Fitting a minibinder to a response regulator receiver domain

The surface this binder covered is a largely helical patch, edged by loops, on a response regulator receiver domain-containing protein from Rhodobacterales. It mixes exposed hydrophobic side chains with acidic ones. The structures and binding effects described here may well be plausible, but all were computed and none was measured.

Target sequence: MANGTGSPLRDPGDRSVVIVEDDVLIAEDLAWMCRDFDLSVLETFYVGEGTAERILELAPRYVLMDVRLGGAIDGVEVARLVHDEAPSIRVVFVTGSNEPPTIQRINEDHPHRILIKPIAPQDLREAVEG

Starting binder, a helical design of 69 residues: QSERERALERFAEFAREAVREFRRTGEKLGAKRSFFSEAREVARENPEVSREDQQAAVDRLVELLEAAQ

Backbone model:
């Protein structure tokens, strides 16, 4: 049975998000907020290594990306790898720091949005709706 | 007995408080955020508390909030 029908492909990722955050409690808080906004949380990743490849395979509309991931690869590097291959994926950085060097580094990757922890639900809603 | 066990007991206390807050306010998100804030502090103070322990505490909170709805 051939699986090559010409039916329109739906973009399964229009309301989809991947969360990259090494703190389980923060990741679950974010996931809960996303689901309250009717986003589909495709997966949560807790490390930077290998995560860009999985994000590209999942092809989400949004990635909530923590800057610090505890390991050799931080969230800014993951985001750069994702952007190089799929610039249409909207990366929303979530960071505990608003210090200028951190913000400057993040902005070099042209993020969709930068949110400062603790995240207000309204700010997250605006980032993924608007 | 152990620091880990004491931390897990604190997670359970925070979950019960979140349910009481939810019943008082009707706001599930606010109750969960209070739980996450307090639990994160305990997890930070107690490195023996594993990622699996934290996930179990979150799962239990969700179960309790659903039962209270």
């Amino acid at each position: 049975m051939a699986n090559g029908t010409g039916s329109p492909l739906r973009d399964p990722g229009d309301r989809s998000v991947v969360i990259v955050e090494d703190d389980v409690l923060i990741a679950e808080d974010l996931a809960w907020m996303c689901r309250d906004f009717d986003l589909s949380v495709l997966e949560t990743f807790y490390v930077g290594e290998g995560t860009a490849e999985r994000i590209l395979e999942l092809a989400p509309r949004y990635v909530l990306m923590d800057v610090r991931l505890g390991g050799a690869i931080d969230g800014v590097e993951v985001a750069r790898l994702v952007h190089d291959e799929a610039p249409s994926i909207r990366v929303v950085f979530v960071t505990g720091s608003n210090e200028p060097p951190t913000i400057q580094r993040i902005n070099e990757d042209h993020p969709h949005r930068i949110l400062i922890k603790p995240i207000a639900p309204q700010d997250l809603r605006e980032a993924v709706e608007g | 007995q152990s620091e880990r066990e004491r931390a897990l007991e604190r997670f359970a206390e925070f979950a019960r408080e979140a349910v009481r807050e939810f019943r008082r306010t009707g706001e599930k998100l606010g109750a969960k955020r209070s739980f996450f804030s307090e639990a994160r502090e305990v997890a930070r103070e107690n490195p023996e508390v594993s990622r699996e322990d934290q996930q179990a505490a979150v799962d239990r909170l969700v179960e309790l909030l659903e039962a209270a709805q």

The first trial changed the binder's Lys28 to Leu and Gln55 to Ile. As far as binding the target went, the pair was predicted to be beneficial. The starting design had no reliable placement on the target, whereas now Ile55, in the third helix, lay against the target's Val24. Leu28, in the second helix, found no lasting partner. Isoleucine is a natural match for an exposed valine, but the credit could not be divided between the mutations. Both were kept, and this variant became the parent sequence, the best so far and the basis for comparison.

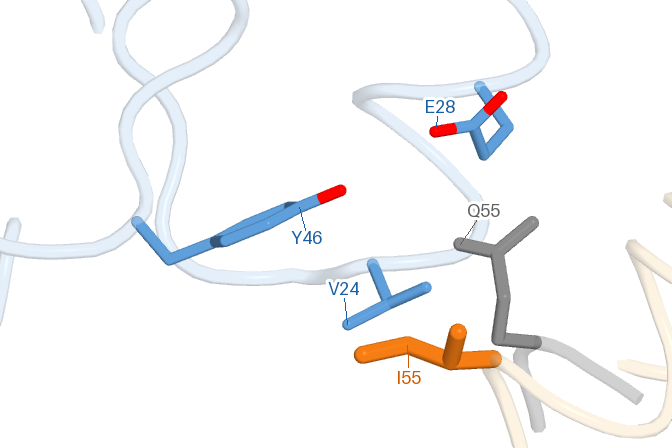
Gln55 to Ile near Val24, Glu28 and Tyr46, with the old side chain gray, the new one orange and the target's residues blue. Throughout, dashed lines are the polar contacts of just the one model drawn; the text counts only contacts that most of the models share.

The second trial changed Val58 to Glu, and according to the prediction this variant bound far worse than the parent sequence. Val58 had rested against the target's Glu28, and with glutamate there the binder could not be placed with confidence. Setting one carboxylate beside another probably caused repulsion.

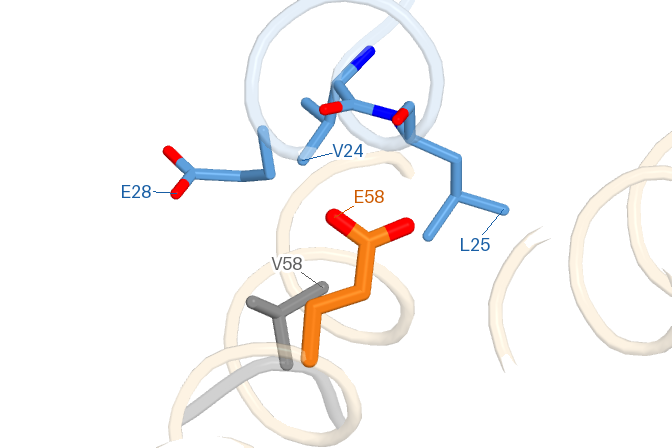
Val58 to Glu, overlaid on the parent's pose, near Val24, Leu25 and Glu28.

For Arg40 to Lys, in the third trial, the computed result was weaker binding. The second-helix arginine had lain across the target's Leu25 and Ile26, and the lysine variant had no dependable pose. Since the charge was unchanged, arginine's reach and flat guanidinium group may have been what mattered.

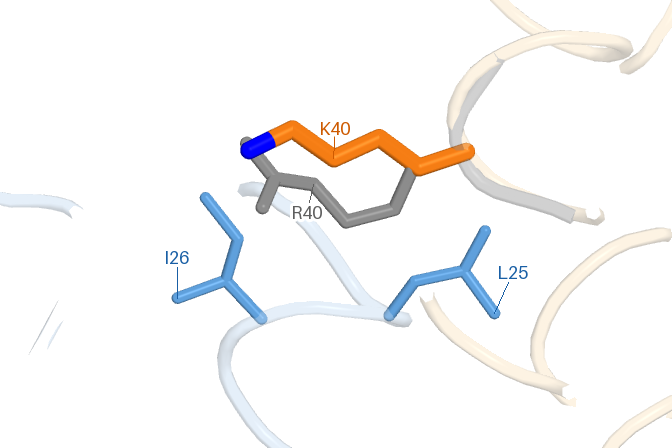
Arg40 to Lys, overlaid on the parent's pose, near Leu25 and Ile26.

Changing Ala39 to Asn in the fourth trial left a much weaker binder in the model. Alanine had only grazed the target's Leu25, yet replacing it made the whole placement uncertain. There may have been little room for a larger side chain, particularly a polar one facing a leucine.

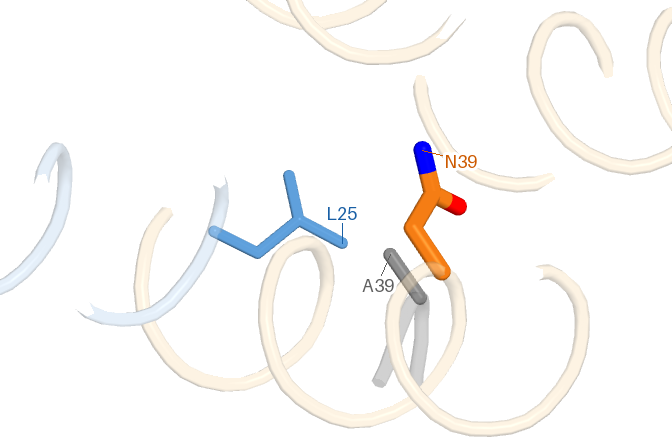
Ala39 to Asn beside the target's Leu25.

With Arg51 to Gln and Leu61 to Asn together, in the fifth trial, predicted binding went down. Arg51 had leaned on the target's Val24 and Tyr46, and Leu61 on its Trp32, and no convincing pose survived. Both replacements offer less nonpolar surface for packing, so either could have been responsible.

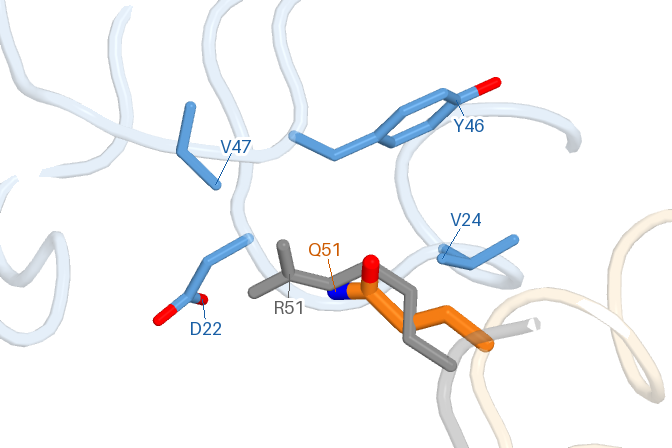
Arg51 to Gln near Asp22, Val24, Tyr46 and Val47.

In the sixth trial, Ile55 to Leu was essentially neutral for predicted binding. Leucine covered the target's Val24 as isoleucine had, suggesting that the branching of the side chain mattered little. Ile55 stayed.

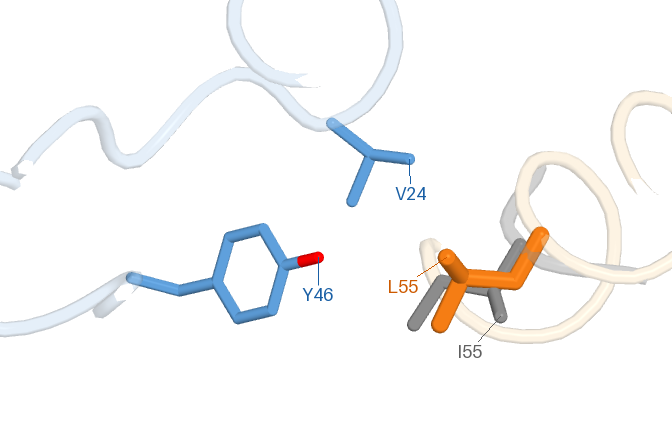
Ile55 to Leu near Val24 and Tyr46.

The seventh trial paired Gln54 to Tyr with Val62 to Ile, and the variant was predicted to bind worse than the parent sequence. Gln54 had nestled against the target's Val24 and Leu25, and Val62 against Trp32, but the variant could not be positioned reliably. Both mutations added bulk at existing contacts, so crowding at either was possible.

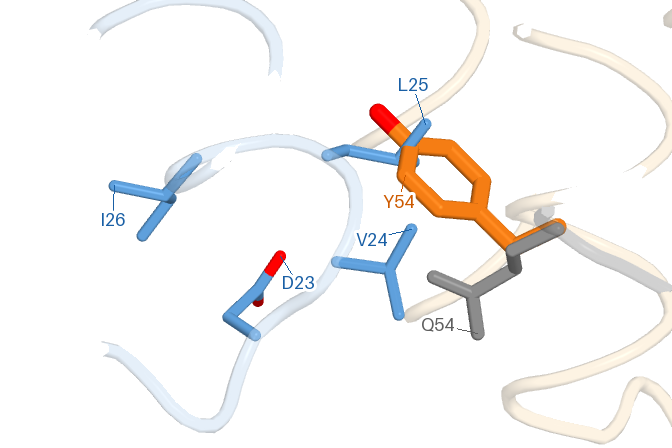
Gln54 to Tyr, overlaid on the parent's pose, near Asp23, Val24, Leu25 and Ile26.

For Arg33 to Ala with Phe36 to Arg, the eighth trial, the calculation gave weaker binding. Arg33 had formed a salt bridge with the target's Asp29, while Phe36 had spread over Leu25, Glu28, Asp29 and Trp32. The variant had no trustworthy pose. Losing so central an aromatic ring seemed a likely cause, though the salt bridge had been removed at the same time.

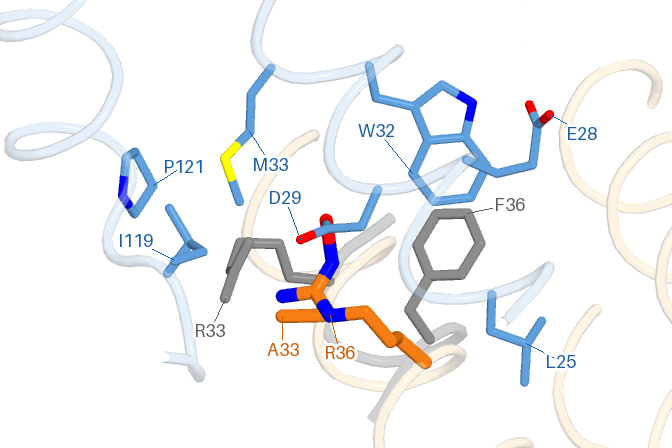
Phe36 to Arg and Arg33 to Ala, with nearby target residues including Leu25, Glu28, Asp29 and Trp32.

Swapping Ala39 to Ile in the ninth trial produced a weaker binder in the prediction. The light contact with the target's Leu25 gave way to an uncertain placement. With both a polar and a hydrophobic replacement faring poorly, size looked like the shared problem, although alanine also favors a helix more than either does.

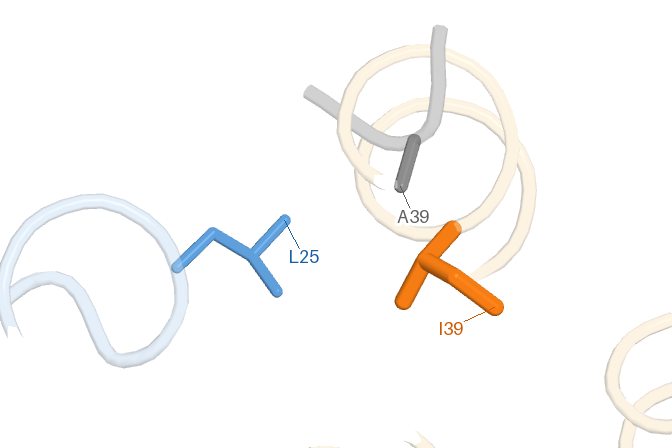
Ala39 to Ile beside the target's Leu25.

When the tenth trial combined Arg33 to Met with Ile55 to Trp, predicted binding stayed about where it was. Met33 gave up the salt bridge to the target's Asp29 and settled against Pro121. Trp55 kept Val24 and also reached Glu28 and Tyr46, while the binder's Arg51 gained a hydrogen bond to the backbone of Asp22. Gains may have offset a loss, or neither mutation may have mattered much. Neither was kept.

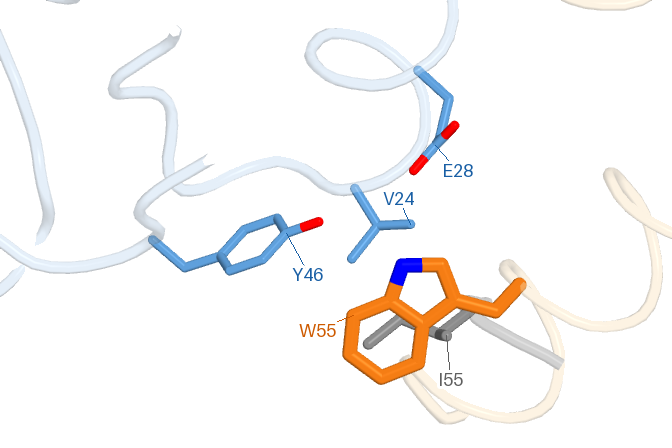
Ile55 to Trp near Val24, Glu28 and Tyr46.

In the eleventh trial, Glu38 to Asn was computed to benefit binding. Neither residue made a persistent contact with the target from this second-helix position, so the contacts did not explain the gain. Removing a negative charge might help near an acidic surface, but that was conjecture. Asn38 joined the parent sequence.

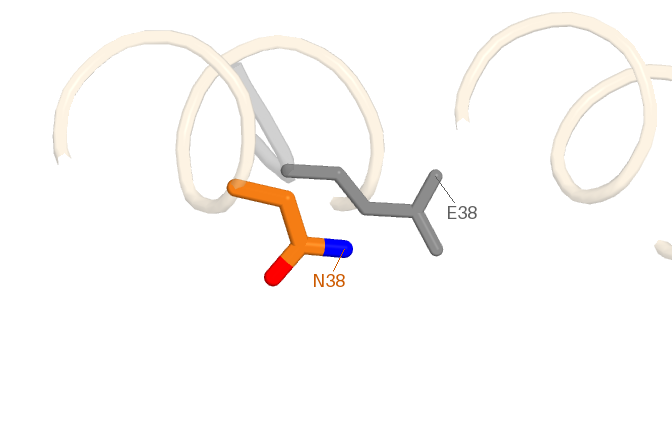
Glu38 to Asn, with no target residue close enough to be drawn.

The twelfth trial changed Arg51 to Lys, and by the prediction this variant bound far worse than the parent sequence. Lysine still touched the target's Val24 and made a hydrogen bond to the Asp22 backbone, but it lost arginine's contact with Tyr46. That modest exchange did not readily account for so large a drop.

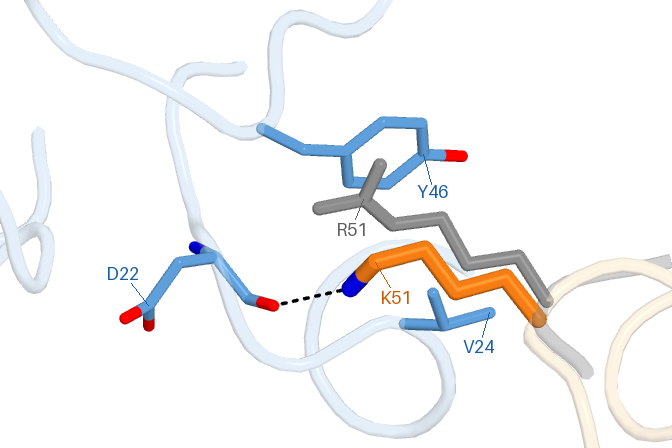
Arg51 to Lys near Asp22, Val24 and Tyr46.

The computed result for Glu3 to Pro, in the thirteenth trial, was practically unaltered binding. Neither side chain engaged the target, and the start of the first helix is a place where proline is usually tolerated. The mutation was not kept.

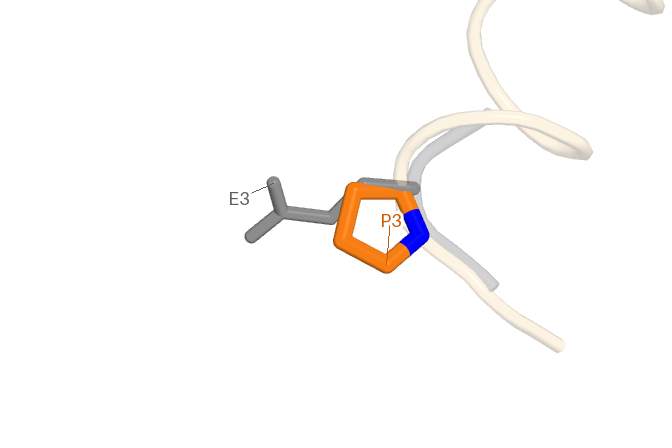
Glu3 to Pro, with no target residue within drawing range.

Replacing Lys32 with Ala in the fourteenth trial made a much stronger binder in the model. Lysine had lain against the target's Trp32 and formed a salt bridge with Asp36, and alanine kept only the tryptophan contact. Around it, the binder's Leu28 and Leu29 now packed against Trp32, and Leu29 also reached Met33. Meanwhile the binder's Leu61 and Val62 lost contact with Trp32, and Phe36 with Leu25. Shortening the side chain apparently let the second helix close over the tryptophan, a hydrophobic fit that seemed worth more than the salt bridge. Ala32 entered the parent sequence.

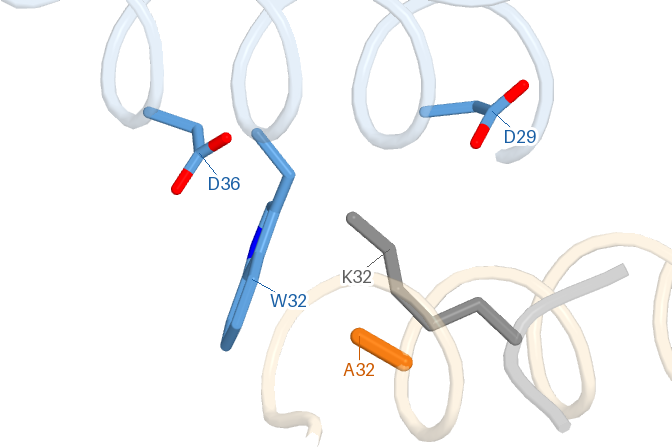
Lys32 to Ala near the target's Asp29, Trp32 and Asp36.

With Arg51 to Lys again in the fifteenth trial, now alongside Ala32, predicted binding hardly moved. As before, lysine kept the target's Val24, lost Tyr46 and hydrogen-bonded to the Asp22 backbone, so the local contacts could not explain the different outcome. Perhaps better packing around the target's Trp32 had made the binder less dependent on this position. Arg51 was retained.

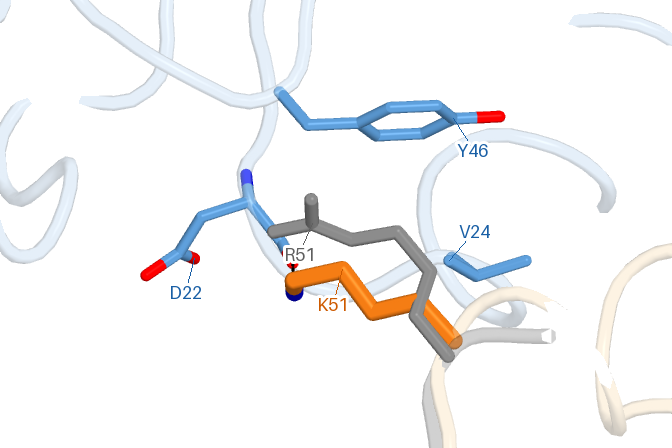
Arg51 to Lys in the Ala32 background, near Asp22, Val24 and Tyr46.

In the sixteenth trial, Leu61 to Phe was about neutral for computed binding. Leu61 no longer had a steady partner, and the larger ring only brushed the target's Trp32, while the binder's Arg51 lost its contact with Tyr46. Position 61 seemed by then to be peripheral, and leucine stayed.

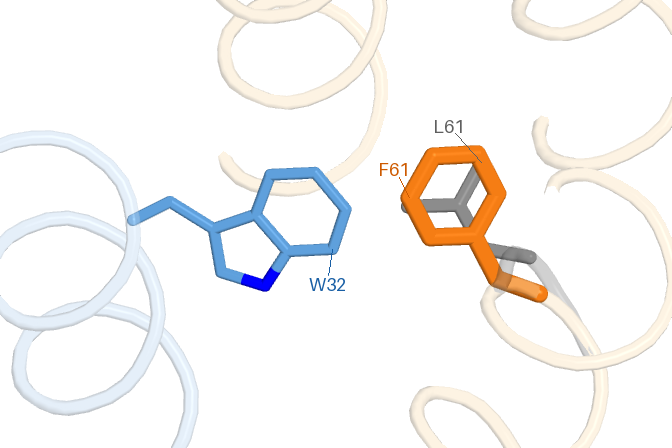
Leu61 to Phe near the target's Trp32.

The seventeenth trial changed Gln54 to Asp, and the variant was predicted to bind far worse than the parent sequence. Glutamine had packed against the target's Val24 and Leu25, whereas the aspartate variant had no credible pose. A short, charged side chain probably covered those residues poorly and brought negative charge to an already acidic patch.

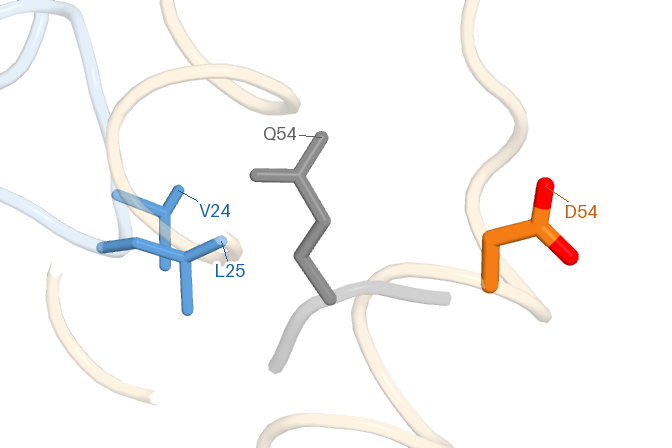
Gln54 to Asp, overlaid on the parent's pose, near Val24 and Leu25.

The best design overall was therefore the one from the fourteenth trial, carrying Lys28 to Leu, Lys32 to Ala, Glu38 to Asn and Gln55 to Ile. It was predicted to bind far better than the starting design, through a confidently modelled interface.

Final binder: QSERERALERFAEFAREAVREFRRTGELLGAARSFFSNAREVARENPEVSREDQIAAVDRLVELLEAAQ

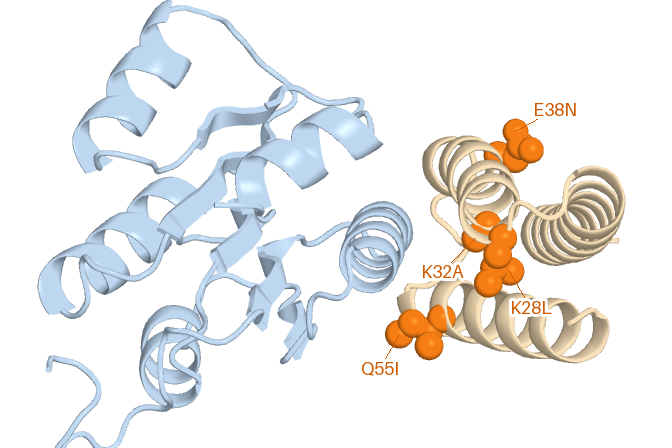
The whole final complex, with the target pale blue, the binder pale orange and the side chains that differ from the start shown as orange spheres.

On this target, the predictions favored a close hydrophobic cover for Trp32, supplied by the binder's Leu28, Leu29 and Phe36 around a small Ala32. At the target's Val24 and Leu25, they favored a small Ala39, a neutral Gln54 and a hydrophobic residue at binder position 55, where leucine served as well as isoleucine. Val58 suited the spot against the target's Glu28.

Arginines completed the modelled interface. Arg40 lay over the target's Leu25 and Ile26 and paired with Asp23, and lysine was a poor substitute. Arg33 paired with Asp29 and hydrogen-bonded to the Ile119 backbone, though methionine was tolerated there alongside Trp55. Arg51 covered Val24 and Tyr46, with lysine acceptable only once Ala32 was present. The predictions argued against acidic residues at binder positions 54 and 58, against enlarging Ala39, and against keeping a long lysine at position 32 for the sake of its salt bridge.